Interviewer: What surface does this 70-residue minibinder cover on its target, the Simiate-like protein from Centruroides?

Designer: It covers a patch of strands and loops edged by a helix, with hydrophobic side chains among polar and charged ones. All structures here are computed, and each change in binding is a structure prediction model's judgment of the interface, not a measurement.

Interviewer: The target sequence is: MVDAVDFESVLRSKRILNDLPTVTERYFDGRYVKEIQGKLAEEYVLFHSNRICVITLAPMHPILTEKKTVTSVDFKIGEVSRLQNQVSGKWKRGGQQLKQHSQLCEIHCNDNSVYAVYSCVYGRLVEVNENLLEKPHLLTEKTWSEGYIAIVLPPLGSSDVQKNALK

The starting binder is: MKKYTLEELEEILKKLLEKMEKAAEKGNKAEVIKIYALISEITEENEDLMDDGYGLFAKIFRLYIKFADQ

Co-folded model of the target and the binder:
Amino acid sequence: MVDAVDFESVLRSKRILNDLPTVTERYFDGRYVKEIQGKLAEEYVLFHSNRICVITLAPMHPILTEKKTVTSVDFKIGEVSRLQNQVSGKWKRGGQQLKQHSQLCEIHCNDNSVYAVYSCVYGRLVEVNENLLEKPHLLTEKTWSEGYIAIVLPPLGSSDVQKNALK
Amino acid sequence: MKKYTLEELEEILKKLLEKMEKAAEKGNKAEVIKIYALISEITEENEDLMDDGYGLFAKIFRLYIKFADQ
């Protein structure tokens, strides 16, 4: 059996976290997702106490461990685009409904590998990180800050239950 | 505990976002962080209103990570 790497131990051994606290360390509680329905995830869900969840890559994701170069991020899933989920100027309800296995995007790397990214939590899609369209390098250079993938809002009352169901 | 109506929450968060934007324009990192912490606390105490407030919080989050956490 391949031992799971302790996410927080890996972060502490890297200079990024040992030098300064990040947004993730100050206001978010992180949970690791290895697989979704038997498919590779290697994602980290960052739970804010106000219910907002931020989705990004976990440290053991092959993109990070194999030091791949991300060439593009594609938010179109079949005929649905996660980019068409914007809420403008108002406190309006909206957003695509997501299940844990809902795909958020595909990440394309310079070695022609392609990785699906999943929501890992059920809720409404608040947004995807549009900066990844023009700056895909943020995914690997600022994975747990400016390189986040998406923001999701679980239903009221479900955030703690979903968080506690994950590792 | 500061429990707000939706209208009160919208008003307060818009005002705090404006202050946060002005602090960011002046390069005042400490003030940006302070305002973000206050917003985080207010939204934590009013999580039931996040179904209507999540878009504004996402704007606030994006400003914070761009400015305070490189």
């Amino acid at each position: 059996m391949v031992d799971a790497v302790d996410f927080e131990s890996v972060l502490r051994s890297k200079r990024i976290l040992n030098d300064l606290p990040t947004v993730t360390e100050r206001y978010f509680d992180g949970r690791y997702v290895k697989e979704i329905q038997g498919k590779l995830a290697e994602e980290y869900v960052l739970f804010h106490s106000n219910r907002i969840c931020v989705i990004t890559l976990a440290p053991m994701h092959p993109i990070l461990t194999e030091k791949k170069t991300v060439t593009s991020v594609d938010f179109k899933i079949g005929e649905v685009s996660r980019l068409q989920n914007q809420v403008s100027g108002k406190w309006k309800r909206g957003g695509q409904q997501l299940k844990q296995h809902s795909q958020l995007c595909e990440i394309h790397c310079n070695d022609n590998s392609v990785y699906a990214v999943y929501s890992c939590v059920y809720g409404r899609l608040v947004e995807v990180n549009e900066n990844l369209l023009e700056k895909p390098h943020l995914l690997t250079e600022k994975t747990w800050s400016e390189g986040y993938i998406a923001i999701v809002l679980p239903p009221l009352g479900s955030s703690d239950v979903q968080k506690n169901a994950l590792k | 505990m500061k429990k707000y109506t939706l209208e009160e929450l919208e008003e307060i968060l818009k005002k705090l976002l404006e202050k946060m934007e002005k602090a960011a324009e002046k390069g005042n990192k400490a003030e940006v962080i302070k305002i973000y912490a206050l917003i985080s606390e207010i939204t934590e105490e009013n999580e039931d209103l996040m179904d209507d407030g999540y878009g504004l919080f996402a704007k606030i989050f994006r400003l914070y990570i761009k400015f305070a956490d490189q």

Each mutant is compared with the baseline, the best design so far. What does swapping the binder's methionine 50 to lysine, in helix 3, do?

Designer: Predicted binding is much weaker. Met50 rests against the target's Asn50 and Ile52, whereas with lysine the model cannot place the binder reliably. A charge is probably unwelcome beside that hydrophobic isoleucine.

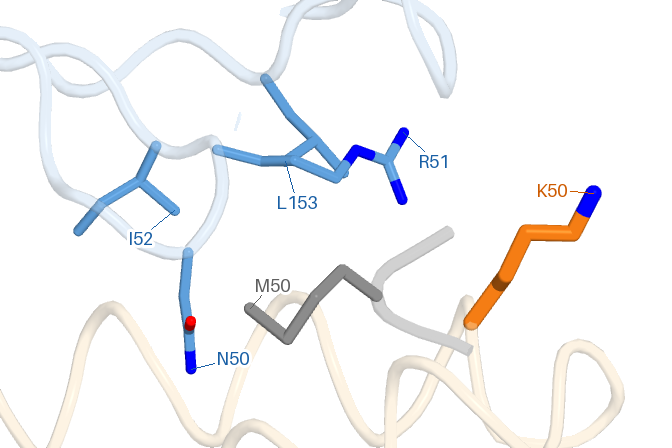
Methionine 50 to lysine near target Asn50 and Ile52, with the old side chain gray, the new one orange and target residues blue. Each close-up shows one of several predicted models, with close polar atoms joined by dashes; some don't hold up in repeat predictions, and the text doesn't count them.

Interviewer: And glutamate 47 to phenylalanine, in the same helix?

Designer: Computed binding barely moves. Both residues touch the target's Asn50, Arg51 and Leu156 and keep a backbone hydrogen bond with Arg51, so the charge seems unnecessary. Binder Leu6 also reaches target Trp91.

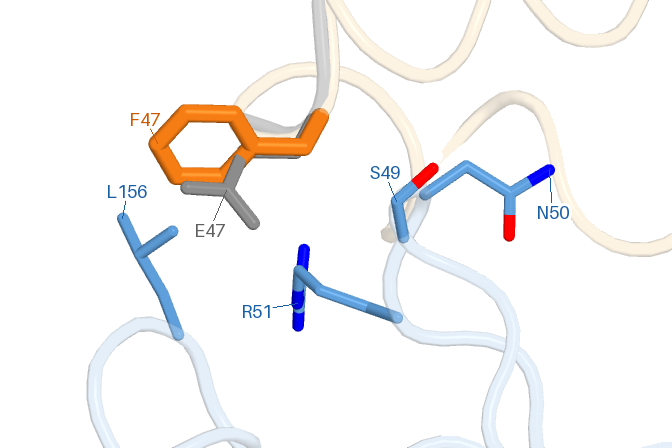
Glutamate 47 to phenylalanine, with target Asn50, Arg51 and Leu156.

Interviewer: What about phenylalanine 61 to tryptophan, further along?

Designer: It is predicted to be harmless. Either ring nestles among the target's Phe28, Val54, Tyr148 and Ile151, a hydrophobic patch that apparently accepts extra bulk without rewarding it.

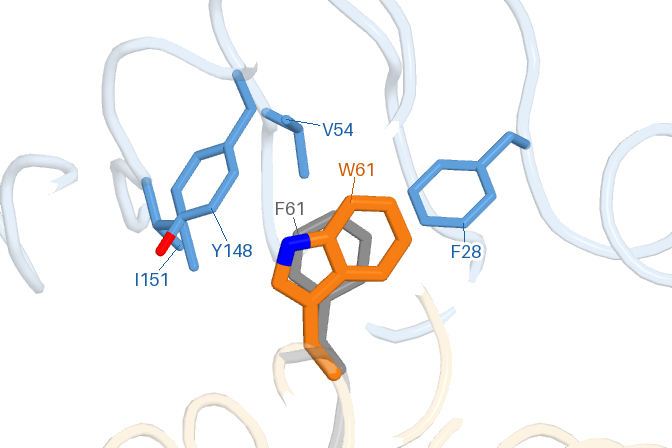
Phenylalanine 61 to tryptophan, with target Phe28, Val54, Tyr148 and Ile151.

Interviewer: Glutamate 10 to alanine, in helix 1?

Designer: The calculation is indifferent. The binder shifts position, but neither residue makes lasting contact with the target.

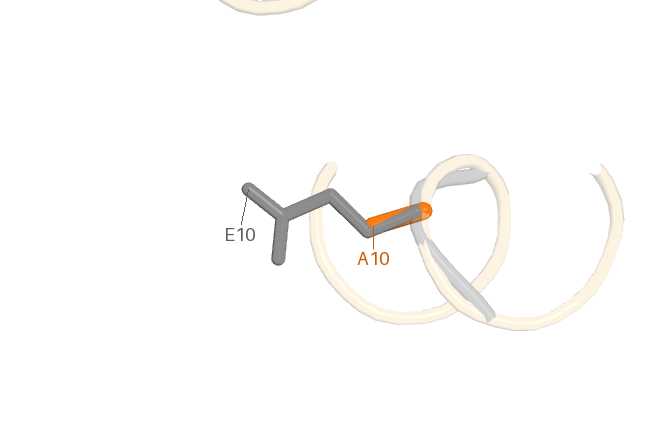
Glutamate 10 to alanine, with no target residue close enough to draw.

Interviewer: How does phenylalanine 57 to serine fare, in helix 3?

Designer: It is strongly disfavored by the calculation. The ring lies against the target's His48 and Ile52, while serine reaches only Ile52. The binder moves: its Ala58 meets target Glu127, but its Ser40 loses a hydrogen bond to His48 and its Met50 leaves Ile52. The ring probably helps seat its neighbors.

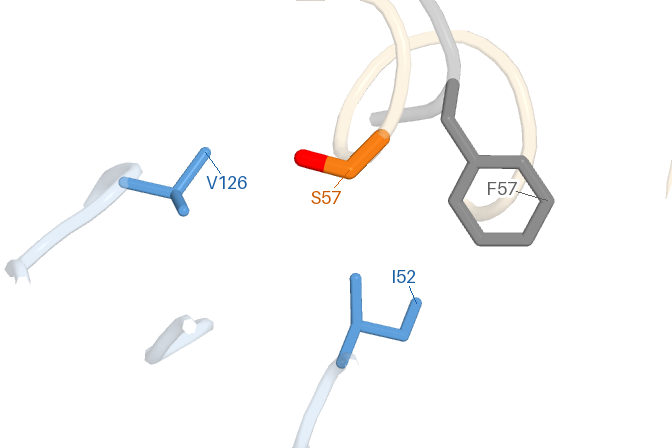
Phenylalanine 57 to serine, with target Ile52 and Val126.

Interviewer: Aspartate 51 to serine, also in helix 3?

Designer: Computed binding goes down. A salt bridge with the target's Arg51 gives way to a hydrogen bond, plus a backbone hydrogen bond with Arg124. Neutral bonds seem a poor substitute for a negative charge near these arginines.

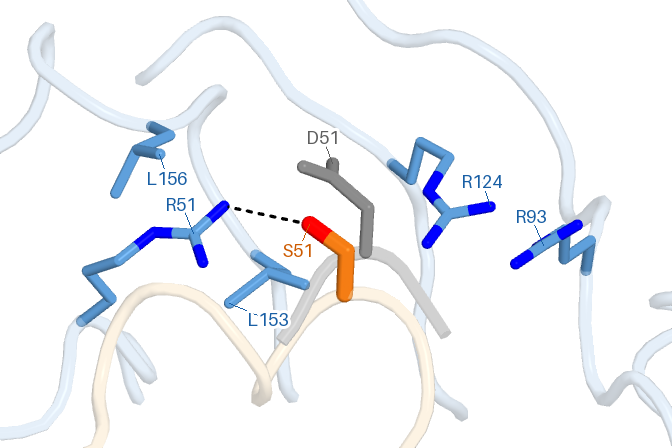
Aspartate 51 to serine, with target Arg51, Arg93 and Arg124.

Interviewer: And glutamate 10 to phenylalanine?

Designer: Predicted binding is about the same. Like glutamate and alanine, the ring finds no steady partner on the target. Binder Glu47 slips off target Leu156 at no evident cost.

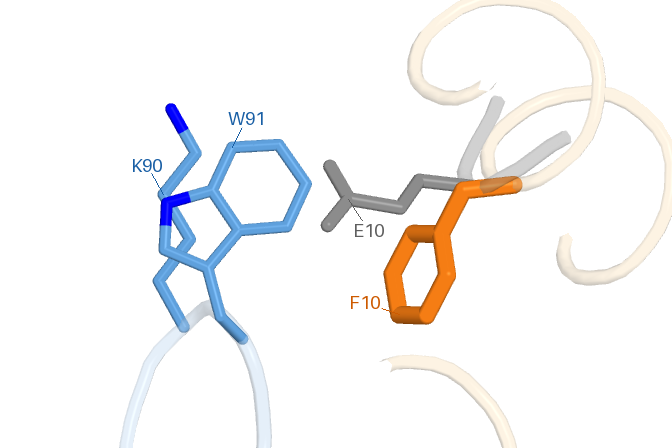
Glutamate 10 to phenylalanine, with target Lys90 and Trp91.

Interviewer: What happens with glutamate 44 to threonine, in helix 2?

Designer: This mutant is expected to be a stronger binder, and it becomes the baseline. Both residues touch and hydrogen-bond to the target's Ser49, so that contact alone doesn't explain the gain. The binder does shift, and a shorter, neutral side chain may let it settle better against this loop.

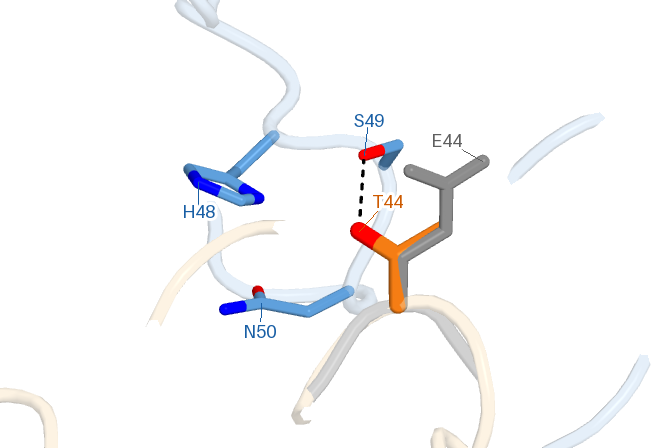
Glutamate 44 to threonine, with target His48, Ser49 and Asn50.

Interviewer: Tyrosine 4 to valine, in the binder's opening loop?

Designer: With Thr44 carried forward, this swap is predicted to be harmless. Neither residue holds on to the target, so the ring appears dispensable.

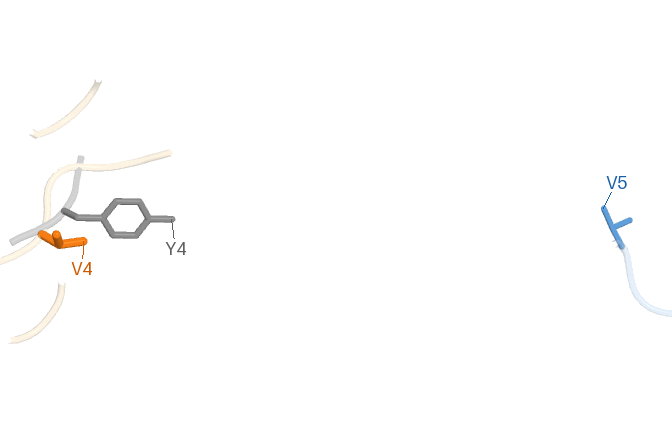
Tyrosine 4 to valine, with target Val5.

Interviewer: Glutamate 8 to lysine, in helix 1?

Designer: Computed binding holds level. Glutamate touches the target's Val2, lysine doesn't, and the binder repositions. That contact evidently contributes little.

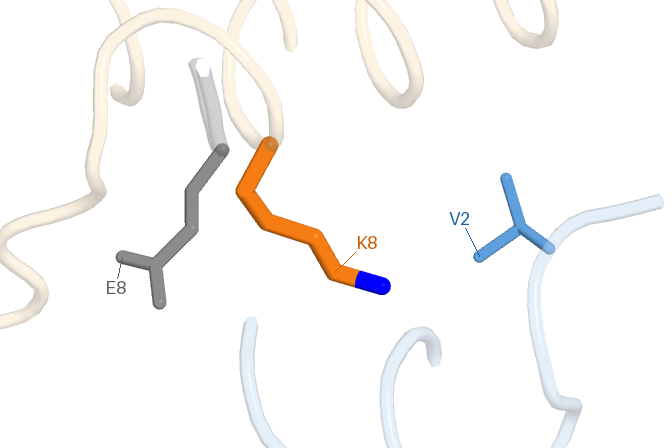
Glutamate 8 to lysine, with target Val2.

Interviewer: What about arginine 62 to tyrosine, in helix 3?

Designer: Predicted binding is far weaker. Arginine lies against the target's Glu127 and forms a salt bridge with it. Tyrosine hydrogen-bonds to Asn131 instead, which apparently cannot make up for leaving Glu127.

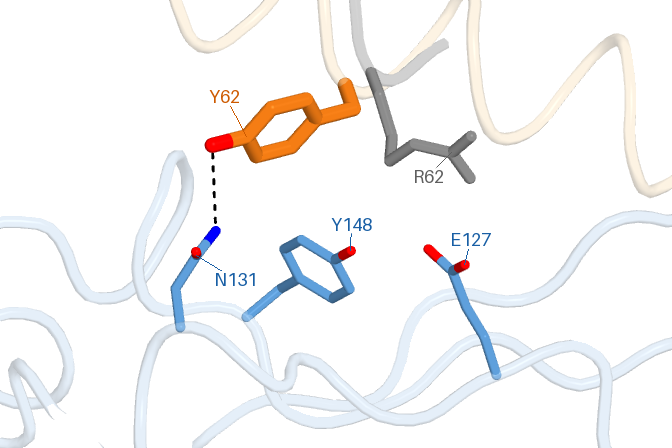
Arginine 62 to tyrosine, with target Glu127, Asn131 and Tyr148.

Interviewer: And aspartate 52 to asparagine, in that helix?

Designer: The calculation has no real preference. Removing the charge breaks a salt bridge with the target's Arg93, and binder Glu47 drifts from target Asn50 and Leu156. This bridge seems to matter less than the one Asp51 makes.

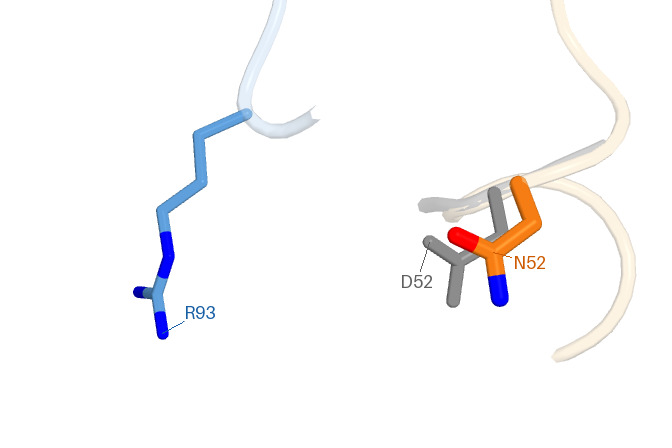
Aspartate 52 to asparagine, with target Arg93.

Interviewer: Tyrosine 4 to phenylalanine?

Designer: Predicted binding is essentially unchanged. The swap removes only a hydroxyl, at a position with no persistent target contact before or after.

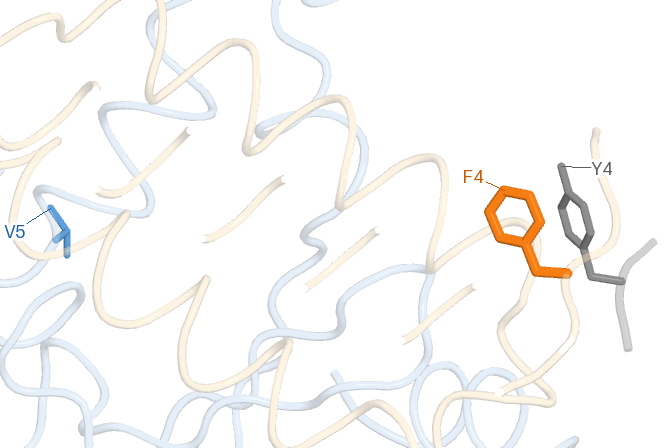
Tyrosine 4 to phenylalanine, with target Val5.

Interviewer: How does threonine 43 to alanine do, in helix 2?

Designer: It is predicted to be very harmful. Threonine sits against the target's Asn50 and hydrogen-bonds to it, and with alanine no trustworthy arrangement emerges. The lost hydroxyl and snug fit probably help anchor this helix.

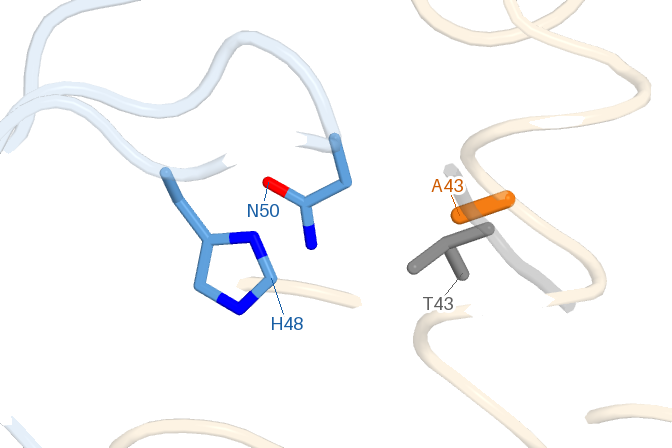
Threonine 43 to alanine, with target His48 and Asn50.

Interviewer: Methionine 50 to glutamine?

Designer: Computed binding falls sharply. Glutamine keeps the target's Asn50 but loses Ile52. Binder Phe57 now touches Asn50, and binder Asp52 loses its bridge to Arg93. Glutamine is neutral and near methionine in size, so together with lysine it suggests that this position needs hydrophobic character.

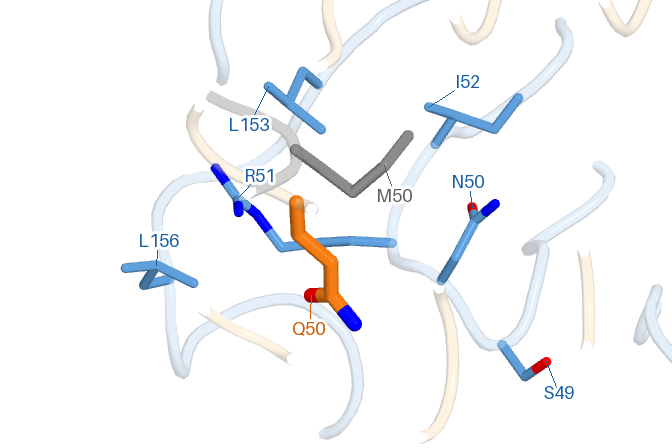
Methionine 50 to glutamine, with target Asn50 and Ile52.

Interviewer: Leucine 38 to tyrosine, in helix 2?

Designer: It is neither favored nor disfavored. Leucine touches the target's Val10, while tyrosine has no regular partner. Binder Lys66 gains contact with target Glu146 and the Asp52 bridge to Arg93 goes, so these changes may be minor or may cancel.

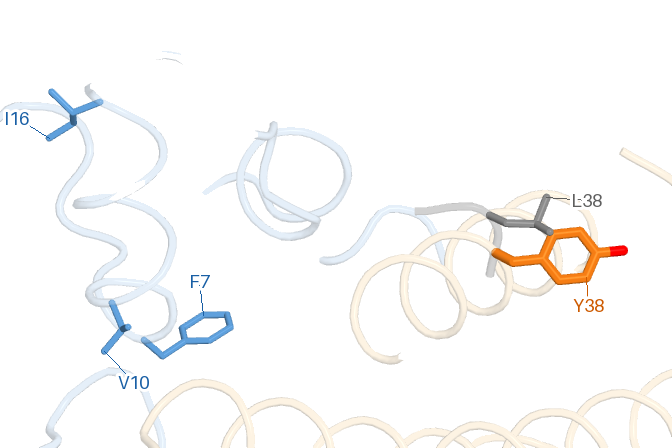
Leucine 38 to tyrosine, with target Phe7, Val10 and Ile16.

Interviewer: And leucine 9 to phenylalanine, in helix 1?

Designer: The calculation favors it, so Phe9 joins Thr44 in the baseline. Neither side chain steadily touches the target. Binder Tyr54 regains a hydrogen bond to the backbone of target Gly94, seen in the starting design, while binder Glu47 leaves target Asn50. The larger ring may adjust how the binder's helices fit together, but that is an inference.

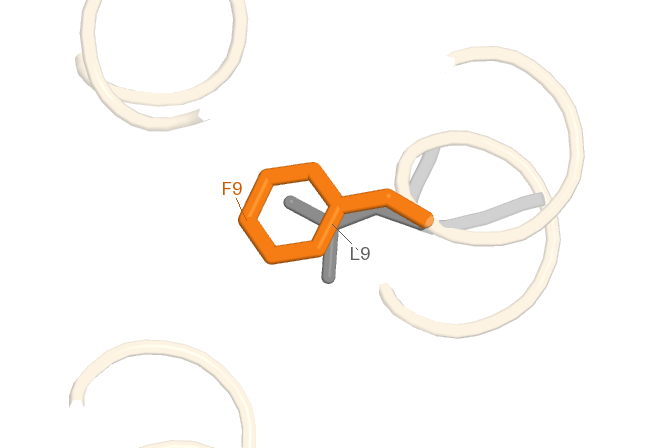
Leucine 9 to phenylalanine, with no target residue close enough to draw.

Interviewer: What about arginine 62 to asparagine?

Designer: Computed binding stays about level, and the baseline keeps arginine. Asparagine replaces the salt bridge with hydrogen bonds to the target's Glu127 and Tyr148, also leaning on the latter, while binder Tyr36 loses target Val23. Set beside tyrosine, this suggests that engaging Glu127 matters more than carrying a positive charge.

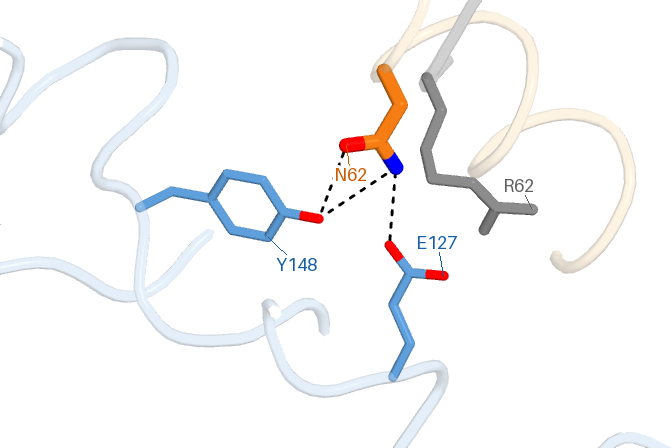
Arginine 62 to asparagine, with target Glu127 and Tyr148.

Interviewer: Which design comes out best overall?

Designer: The one combining glutamate 44 to threonine with leucine 9 to phenylalanine. Its interface is modelled with confidence, and its predicted binding is much stronger than the starting design's.

Its sequence is: MKKYTLEEFEEILKKLLEKMEKAAEKGNKAEVIKIYALISEITTENEDLMDDGYGLFAKIFRLYIKFADQ

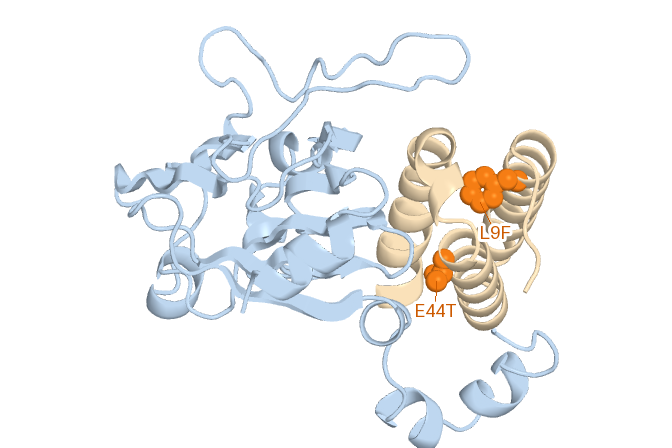
The final complex, with the target pale blue, the binder pale orange and the changed side chains as orange spheres.

Interviewer: So what does this target want from a binder?

Designer: The predictions favor hydrophobic side chains over the target's Ile52, supplied by binder Met50 and Phe57, and accept either phenylalanine or tryptophan at binder position 61. Around those, they favor Thr43 bonding to target Asn50, Thr44 against Ser49, a negative charge at 51 for Arg51, and arginine or asparagine at 62 to engage Glu127. Phe9 appears to help indirectly, while binder positions 4, 8, 10, 38, 47 and 52 tolerate the swaps tried. They argue against making position 50 polar, shrinking 43 or 57, replacing the acid at 51 with serine, or putting tyrosine at 62.